# Minibinder variants against the endodeoxyribonuclease RusA

The target was the crossover junction endodeoxyribonuclease RusA from Enterobacterales.

Target sequence: MKTYNLKLPWPPSNNTYWRHTKRSHYISEKGITYRQQISNIIQQQNLNISTQSRIKISITANPPDRRQRDLDNLPKAVFDSLTYANFWVDDGQIDDMRIRRGERVSGGYLDVQIWELET

Starting binder sequence: NYYEEFRQSDEYYDAADTFVGYAVEFGYDRGLSDDQVERFADFVRAELRTMSPEGVKASVKNPELMEPRFEAYYEELLNQ

Structure prediction before any mutation:
């Protein structure tokens, strides 16, 4: 069982990661920037491995300020960006997910722990 | 520098998102496939990165200024 520990930047909110038109949606400029940041982190650690394993993931969200934020608004941008970065094939591989609030800190960030589960 | 500071601003991000939305609708109005619309959106993003801050701001005030660029790229895309 392999384990990975990532420190990721605080993502854009789900409502700002995507933009919508009358007929469609598309990734926002902030979403593209976040995807690139995650891709750079993944590539620098040689983690663009496209794992097909079943996944357990734990996210500790360390918010940038005192604003009220729903924890369930964070995972979608992170999972999309990890998929885009080729860490895994698809976030449908996740069998077990936990997210919790951590320490408030300037700039914010996520502590992400990932386990490849035995198949 | 002035150009790079502008490209990192909320004003630029809002303008870029607006024009990509326009491009997406423009492409679908002309029958482009999903893949073609994605390529068209990426072209618009690339064009905006080459424009002066003044050019971007003028296009926000009058979005029709971008239409000739969209038409030209649409024709180029069809010839691929």
């Amino acid at each position: 069982m392999k384990t990975y520990n990532l420190k990721l930047p605080w993502p854009p909110s789900n409502n700002t990661y995507w933009r919508h038109t009358k007929r469609s949606h598309y990734i926002s400029e902030k979403g593209i920037t976040y995807r690139q940041q995650i891709s750079n982190i993944i590539q620098q650690q040689n983690l663009n491995i496209s794992t097909q394993s079943r996944i357990k993931i734990s996210i500790t969200a360390n918010p940038p300020d005192r604003r009220q934020r729903d924890l369930d608004n964070l995972p979608k941008a992170v999972f999309d960006s990890l998929t885009y970065a080729n860490f895994w094939v698809d976030d449908g591989q996740i069998d077990d997910m936990r997210i919790r609030r951590g320490e408030r800190v300037s700039g914010g960030y996520l502590d992400v722990q990932i386990w490849e589960l035995e198949t | 520098n002035y150009y790079e500071e502008f490209r990192q601003s909320d004003e630029y991000y809002d303008a870029a998102d607006t024009f990509v939305g326009y491009a997406v609708e423009f492409g679908y109005d002309r029958g482009l496939s999903d893949d073609q619309v994605e390529r068209f959106a990426d072209f618009v993003r690339a064009e905006l990165r080459t424009m002066s801050p003044e050019g971007v701001k003028a296009s926000v005030k009058n979005p029709e200024l971008m239409e000739p660029r969209f038409e030209a790229y649409y024709e180029e895309l069809l010839n691929q």

All structures and binding effects described here were computed, and none was measured.

## Along binder helix 2

G21I, in the middle of the binder's second helix, underperformed the starting design in silico. Neither binder could be placed reliably on the target, so contacts could not explain the cost of replacing glycine with a branched hydrocarbon. The start remained the running best.

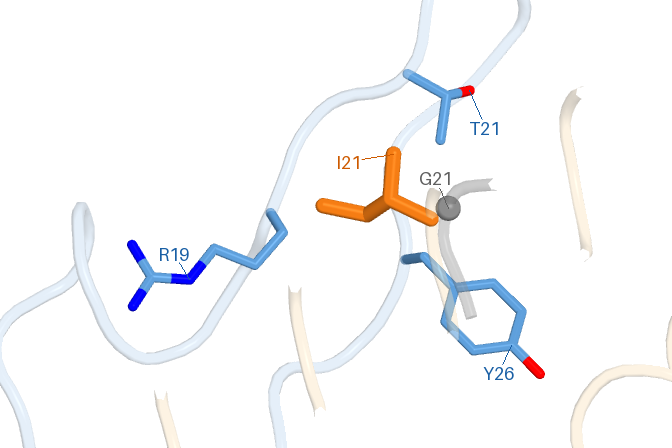
G21I with target R19, T21 and Y26; close-ups show the old side chain in gray, the new one in orange and target residues in blue. Here and below, any dashes link polar atoms that lie close in one sampled model; the description keeps to bonds found in a majority of the models.

G21S was also predicted to be deleterious. The pose was again uncertain, but a penalty for something as small as serine suggested that this position had little room for a side chain.

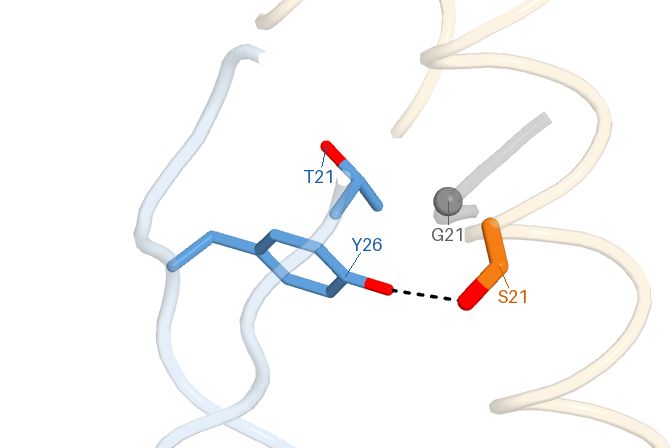
G21S with target T21 and Y26.

Y13F+G21R, both in helix 2, was expected to be a weaker binder than the start. It removed a hydroxyl at position 13 and put a long cation at 21. The arginine fitted the pattern at G21, although the two effects could not be separated.

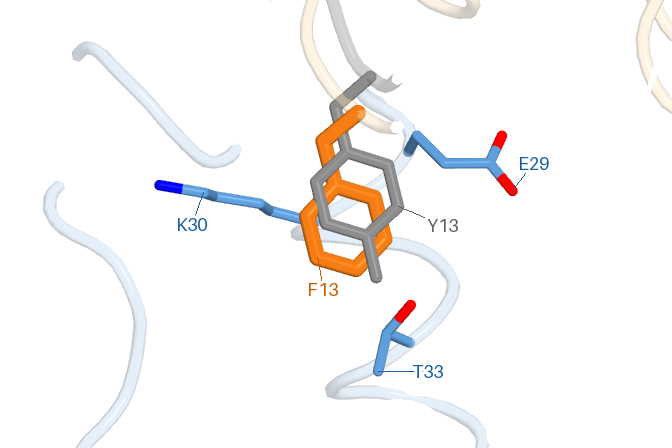
Y13F with target E29, K30 and T33.

Y28T, near the end of helix 2, was predicted to be neutral and was not kept. Trading the aromatic ring for a small polar group left the pose unresolved and hinted that the tyrosine contributed little.

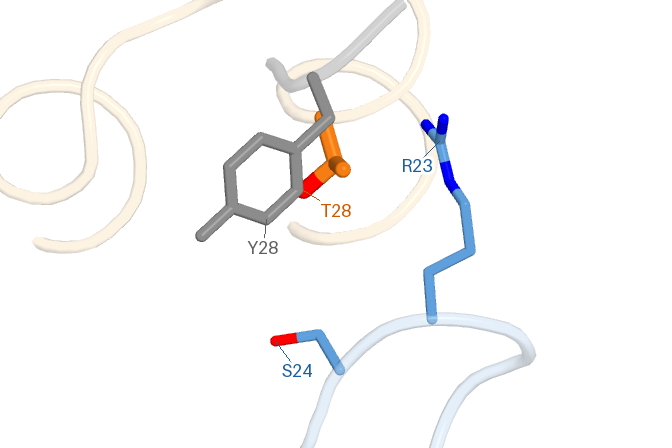
Y28T with target R23 and S24.

D17E was predicted to destabilize the complex. It preserved the negative charge and added one methylene, so reach or shape may have mattered at this mid-helix position, though there were no trustworthy contacts to check.

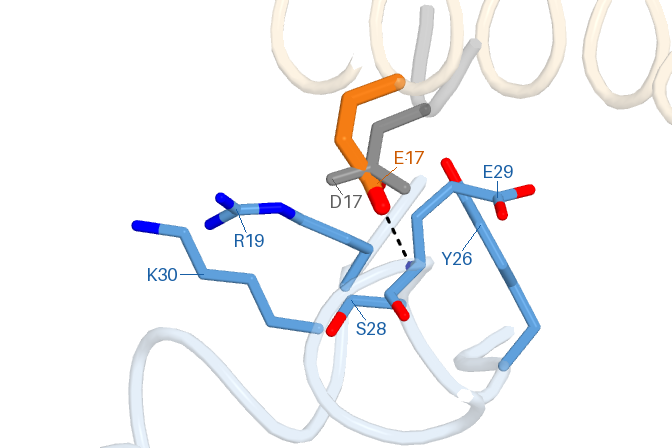
D17E with target R19, Y26, S28, E29 and K30.

E25D, the opposite exchange two turns along the helix, underperformed in silico. The charge was again unchanged, which left aspartate's shorter reach or its lower helix propensity as possible causes.

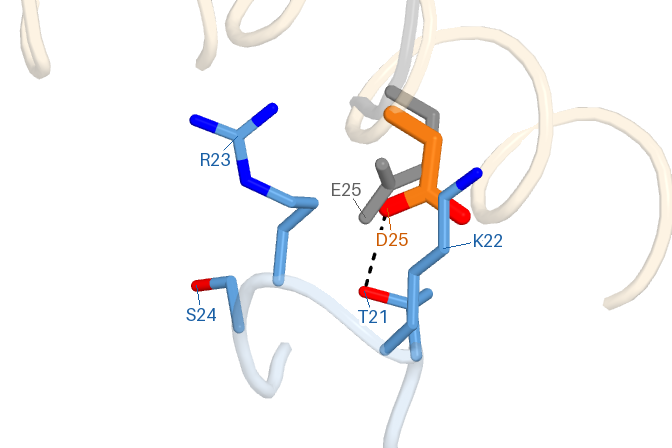
E25D with target T21, K22, R23 and S24.

A16L+D17A was expected to bind more weakly than the start. It made this stretch of helix 2 more hydrophobic and removed an acid. Without a dependable pose or either single substitution, the loss could not be assigned.

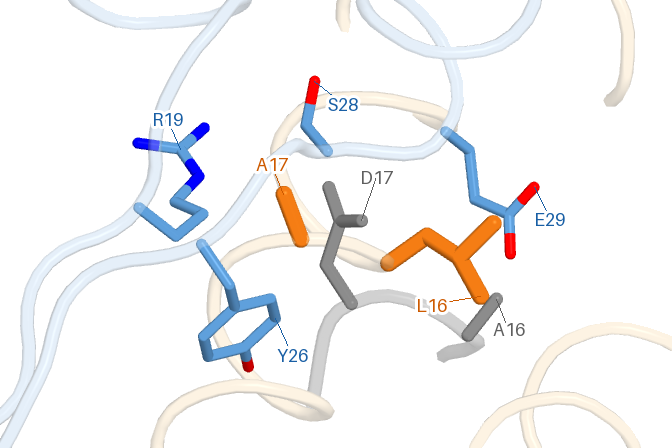
A16L and D17A with target R19, Y26, S28 and E29.

G21Q was predicted to be deleterious. A flexible, neutral amide was thus no substitute for glycine either, which pointed to size rather than polarity as the likely problem.

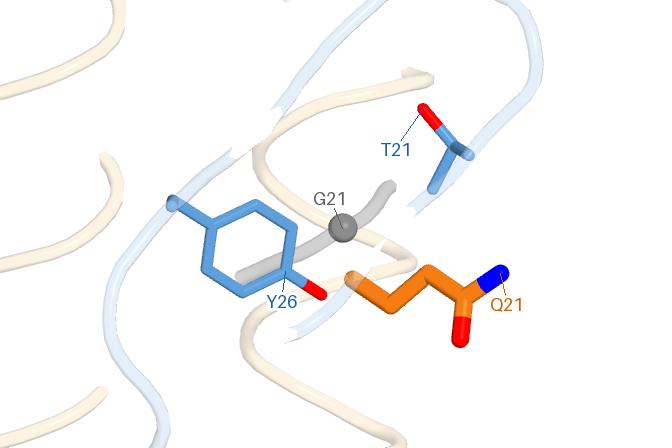
G21Q with target T21 and Y26.

Y13Q+E25N underperformed the start in silico. Amides replaced both an aromatic ring and an acid on helix 2, and the uncertain pose gave no indication of which mattered more.

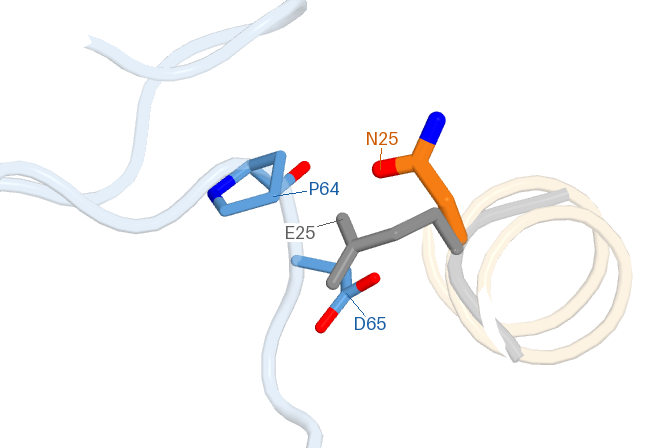
E25N with target P64 and D65, the old binder laid onto the new pose.

E25M was predicted to destabilize the complex. Methionine roughly matches glutamate in length but lacks its charge. Taken with E25D, this suggested that position 25 needed both the reach and the carboxylate.

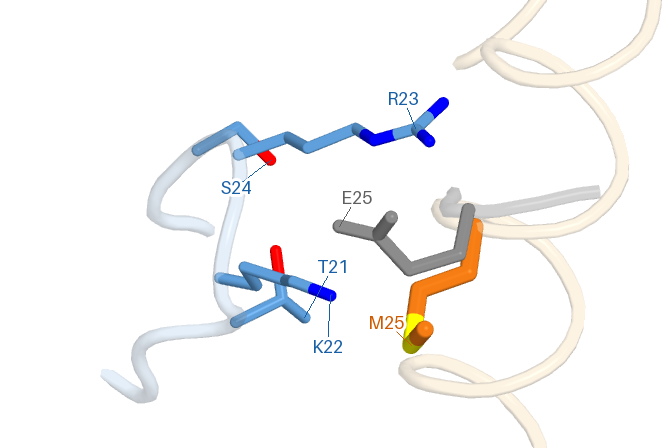
E25M with target T21, K22, R23 and S24.

D10H, at the beginning of helix 2, was expected to give a weaker binder. Contacts remained unresolved, and the aspartate could have served either the interface or the helix itself, since acids are favorable near helix N-termini.

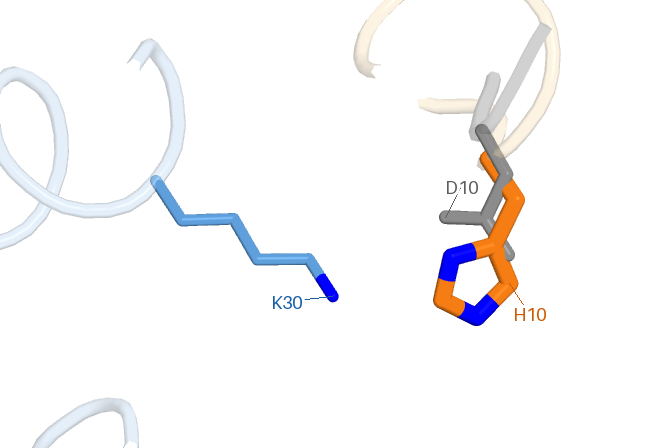
D10H with target K30.

D29Q, at the other end of that helix, was predicted to be neutral and was set aside. In this poorly placed binder, the charge at position 29 appeared dispensable.

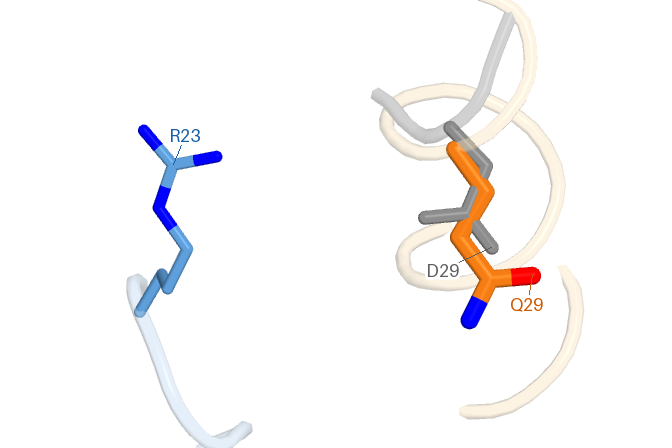
D29Q with target R23.

D17H underperformed in silico. Still without a reliable pose, the simplest reading was that position 17 preferred a short acid to either a longer one or a mostly neutral ring. The running best was still the starting design.

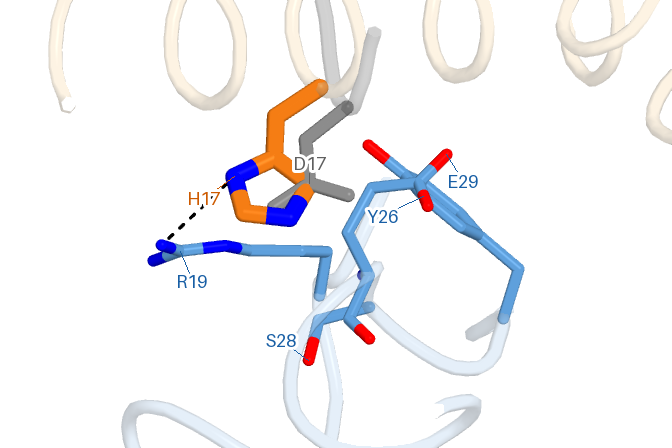
D17H with target R19, Y26, S28 and E29.

## The scaffold around the binding face

Y73L, in helix 5, outperformed the start in silico and became the running best. The binder could now be placed on the target with confidence, yet L73 made no persistent contact with it. The effect was presumably indirect, perhaps through better packing among the binder's own helices.

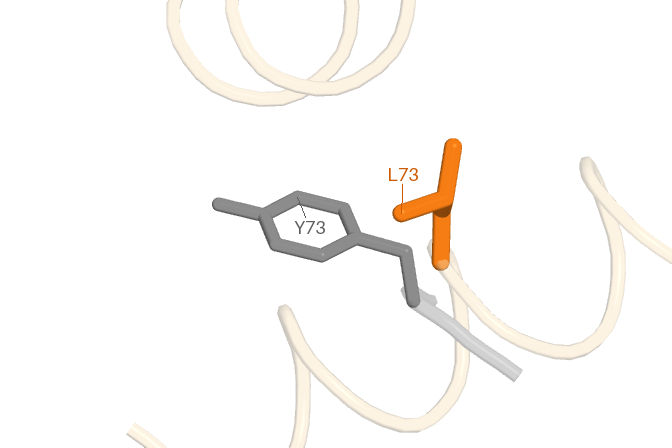
Y73L, with no target residue close enough to be drawn.

A46P+N62D, in helix 3 and a loop respectively, was predicted to be neutral when added to Y73L. Neither position engaged the target consistently, before or after. Elsewhere, binder D14 gained a salt bridge to target R19, and binder Y28 settled against target R23 and S24. These contacts brought no net benefit, possibly because proline strained helix 3, and the pair was not carried forward.

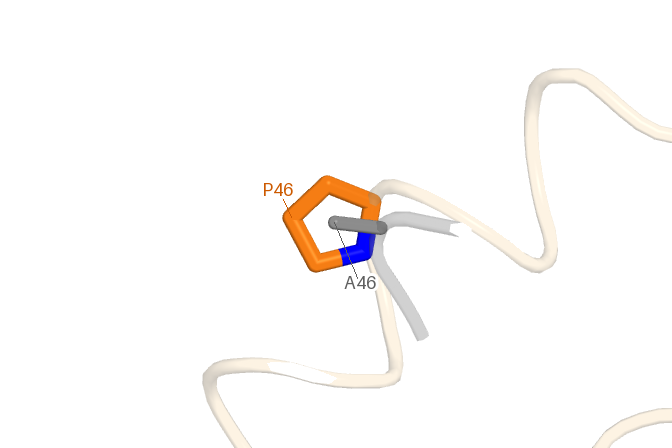
A46P, with no target residue near enough to be shown.

## Helix 2 at the target's R23 loop

Y28L was predicted to be strongly beneficial and joined Y73L in the running best. The tyrosine had only grazed target R23 and S24, whereas the leucine packed against R23. Binder E25 meanwhile lost its packing against target K22. Arginine has a nonpolar stem beneath its charged tip, and a compact, helix-favoring leucine may have fitted against it better than the broad ring. Threonine may have been too short to do the same, although it was tried only before Y73L was present.

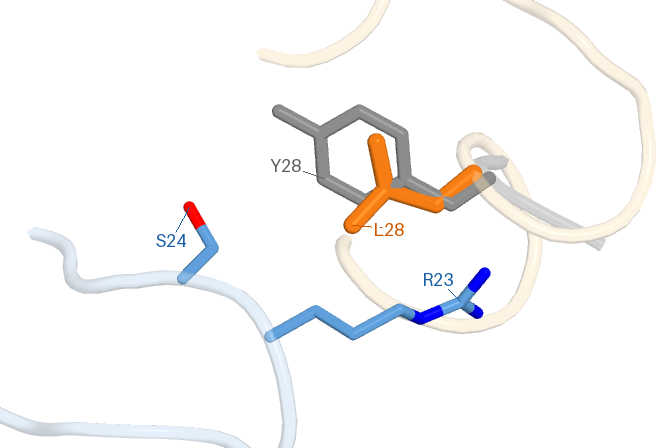
Y28L with target R23 and S24.

## The surface around target R19, E29 and K30

Y13A+F19I, both in helix 2, was expected to be a stronger binder and became the new running best. Binder Y13 had lain against target E29 and K30, while alanine retained only the E29 contact. Position 19 had no lasting target contact as either residue. The salt bridge from binder D14 to target R19 also formed, though it had appeared with A46P+N62D without any gain. Removing the bulky tyrosine may have let the helix seat better, or isoleucine may have improved the binder's internal packing; no variant separated the two.

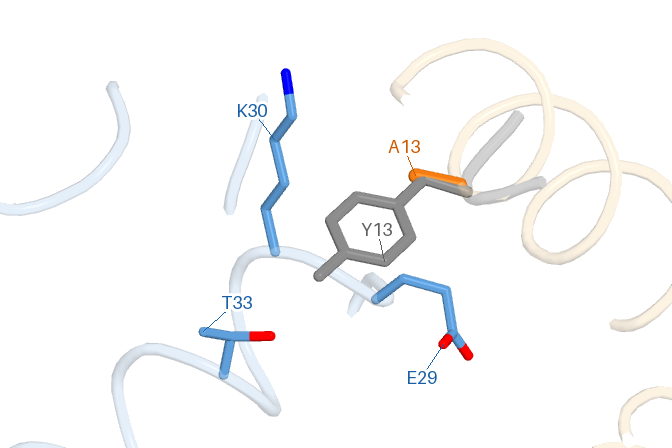
Y13A with target E29, K30 and T33.

A13T+D29V was predicted to destabilize the complex severely and was not kept. Position 13 shifted its packing from target E29 to K30. Binder D29 had formed a salt bridge with target R23, which valine merely brushed. The losses extended along helix 2: the salt bridges from binder D10 to target K30 and from binder D14 to target R19 disappeared, as did the hydrogen bond from the binder's E25 backbone to target R23.

Both new residues are beta-branched and less suited to a helix than alanine, so the helix may have shifted. The lost charge at position 29 was another candidate, but D29Q had been neutral in the starting design, and neither substitution could be blamed alone.

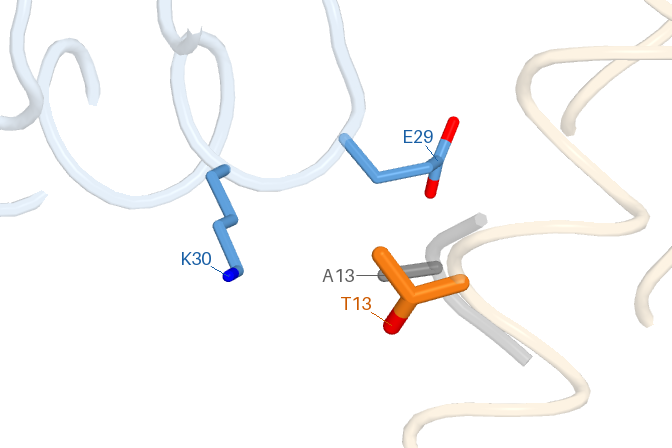
A13T with target E29 and K30.

D17Q+R45V, in helices 2 and 3, underperformed the running best by a wide margin in silico. Binder D17 had formed a salt bridge with target R19, packed against R19 and S28, and hydrogen-bonded to the backbone of target E29, while its own backbone bonded to target Y26. Binder R45 had paired with the E29 carboxylate, hydrogen-bonded to the backbone of target I27 and rested against target I32. With both replaced, the binder no longer had a reliable pose. Glutamine lacks the charge and valine lacks both charge and reach, so the pair probably dismantled a central polar network, in shares that remained unknown.

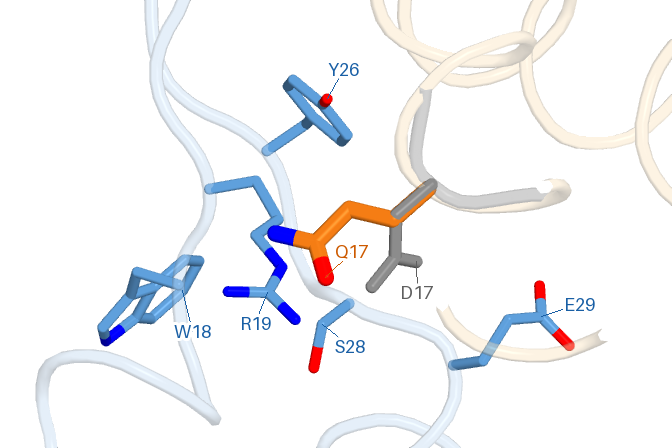
D17Q with target W18, R19, Y26, S28 and E29, the variant laid onto the earlier design's pose.

## The interface as a whole

The best design overall was Y13A+F19I+Y28L+Y73L, which far outperformed the start in silico and had a confidently predicted interface.

Final binder sequence: NYYEEFRQSDEYADAADTIVGYAVEFGLDRGLSDDQVERFADFVRAELRTMSPEGVKASVKNPELMEPRFEALYEELLNQ

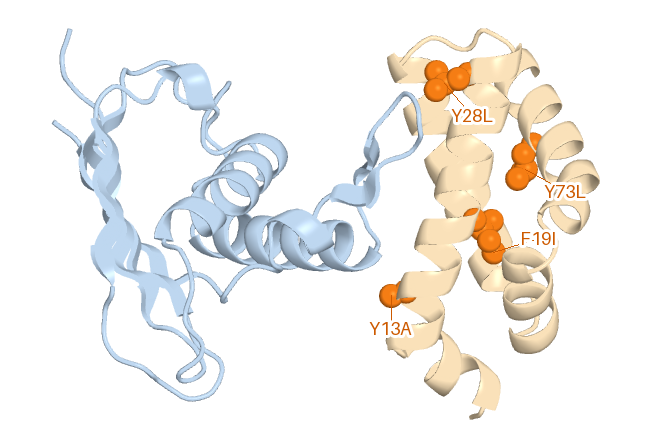
The whole final complex, with the target in pale blue, the binder in pale orange and the side chains that differ from the start as orange spheres.

The predictions favored an acidic helix laid along target residues R19 to I32. Binder D10 paired with target K30, binder D14 and D17 with target R19, and binder E25 and D29 with target R23. Length appeared to matter as well as charge: aspartate was preferred at 17, and glutamate at 25, where it also hydrogen-bonded to target T21 and the R23 backbone. From helix 3, R45 supplied a positive partner for target E29, perhaps offsetting that acid's closeness to binder D17.

Between the charges, the models favored small or aliphatic residues. Binder A13 and A16 lay against target E29, binder V20 and V24 against target Y26, and binder L28 against target R23. The backbone of binder G21 hydrogen-bonded to target Y26, a close approach that may explain why every replacement tried there ranked lower. Away from the interface, leucine was preferred to tyrosine at binder position 73.

The predictions argued against adding a side chain at binder position 21, changing the acids at 10, 17 or 25, or introducing A13T+D29V or D17Q+R45V. They favored keeping that charged framework intact, with glycine at its center and leucines at 28 and 73.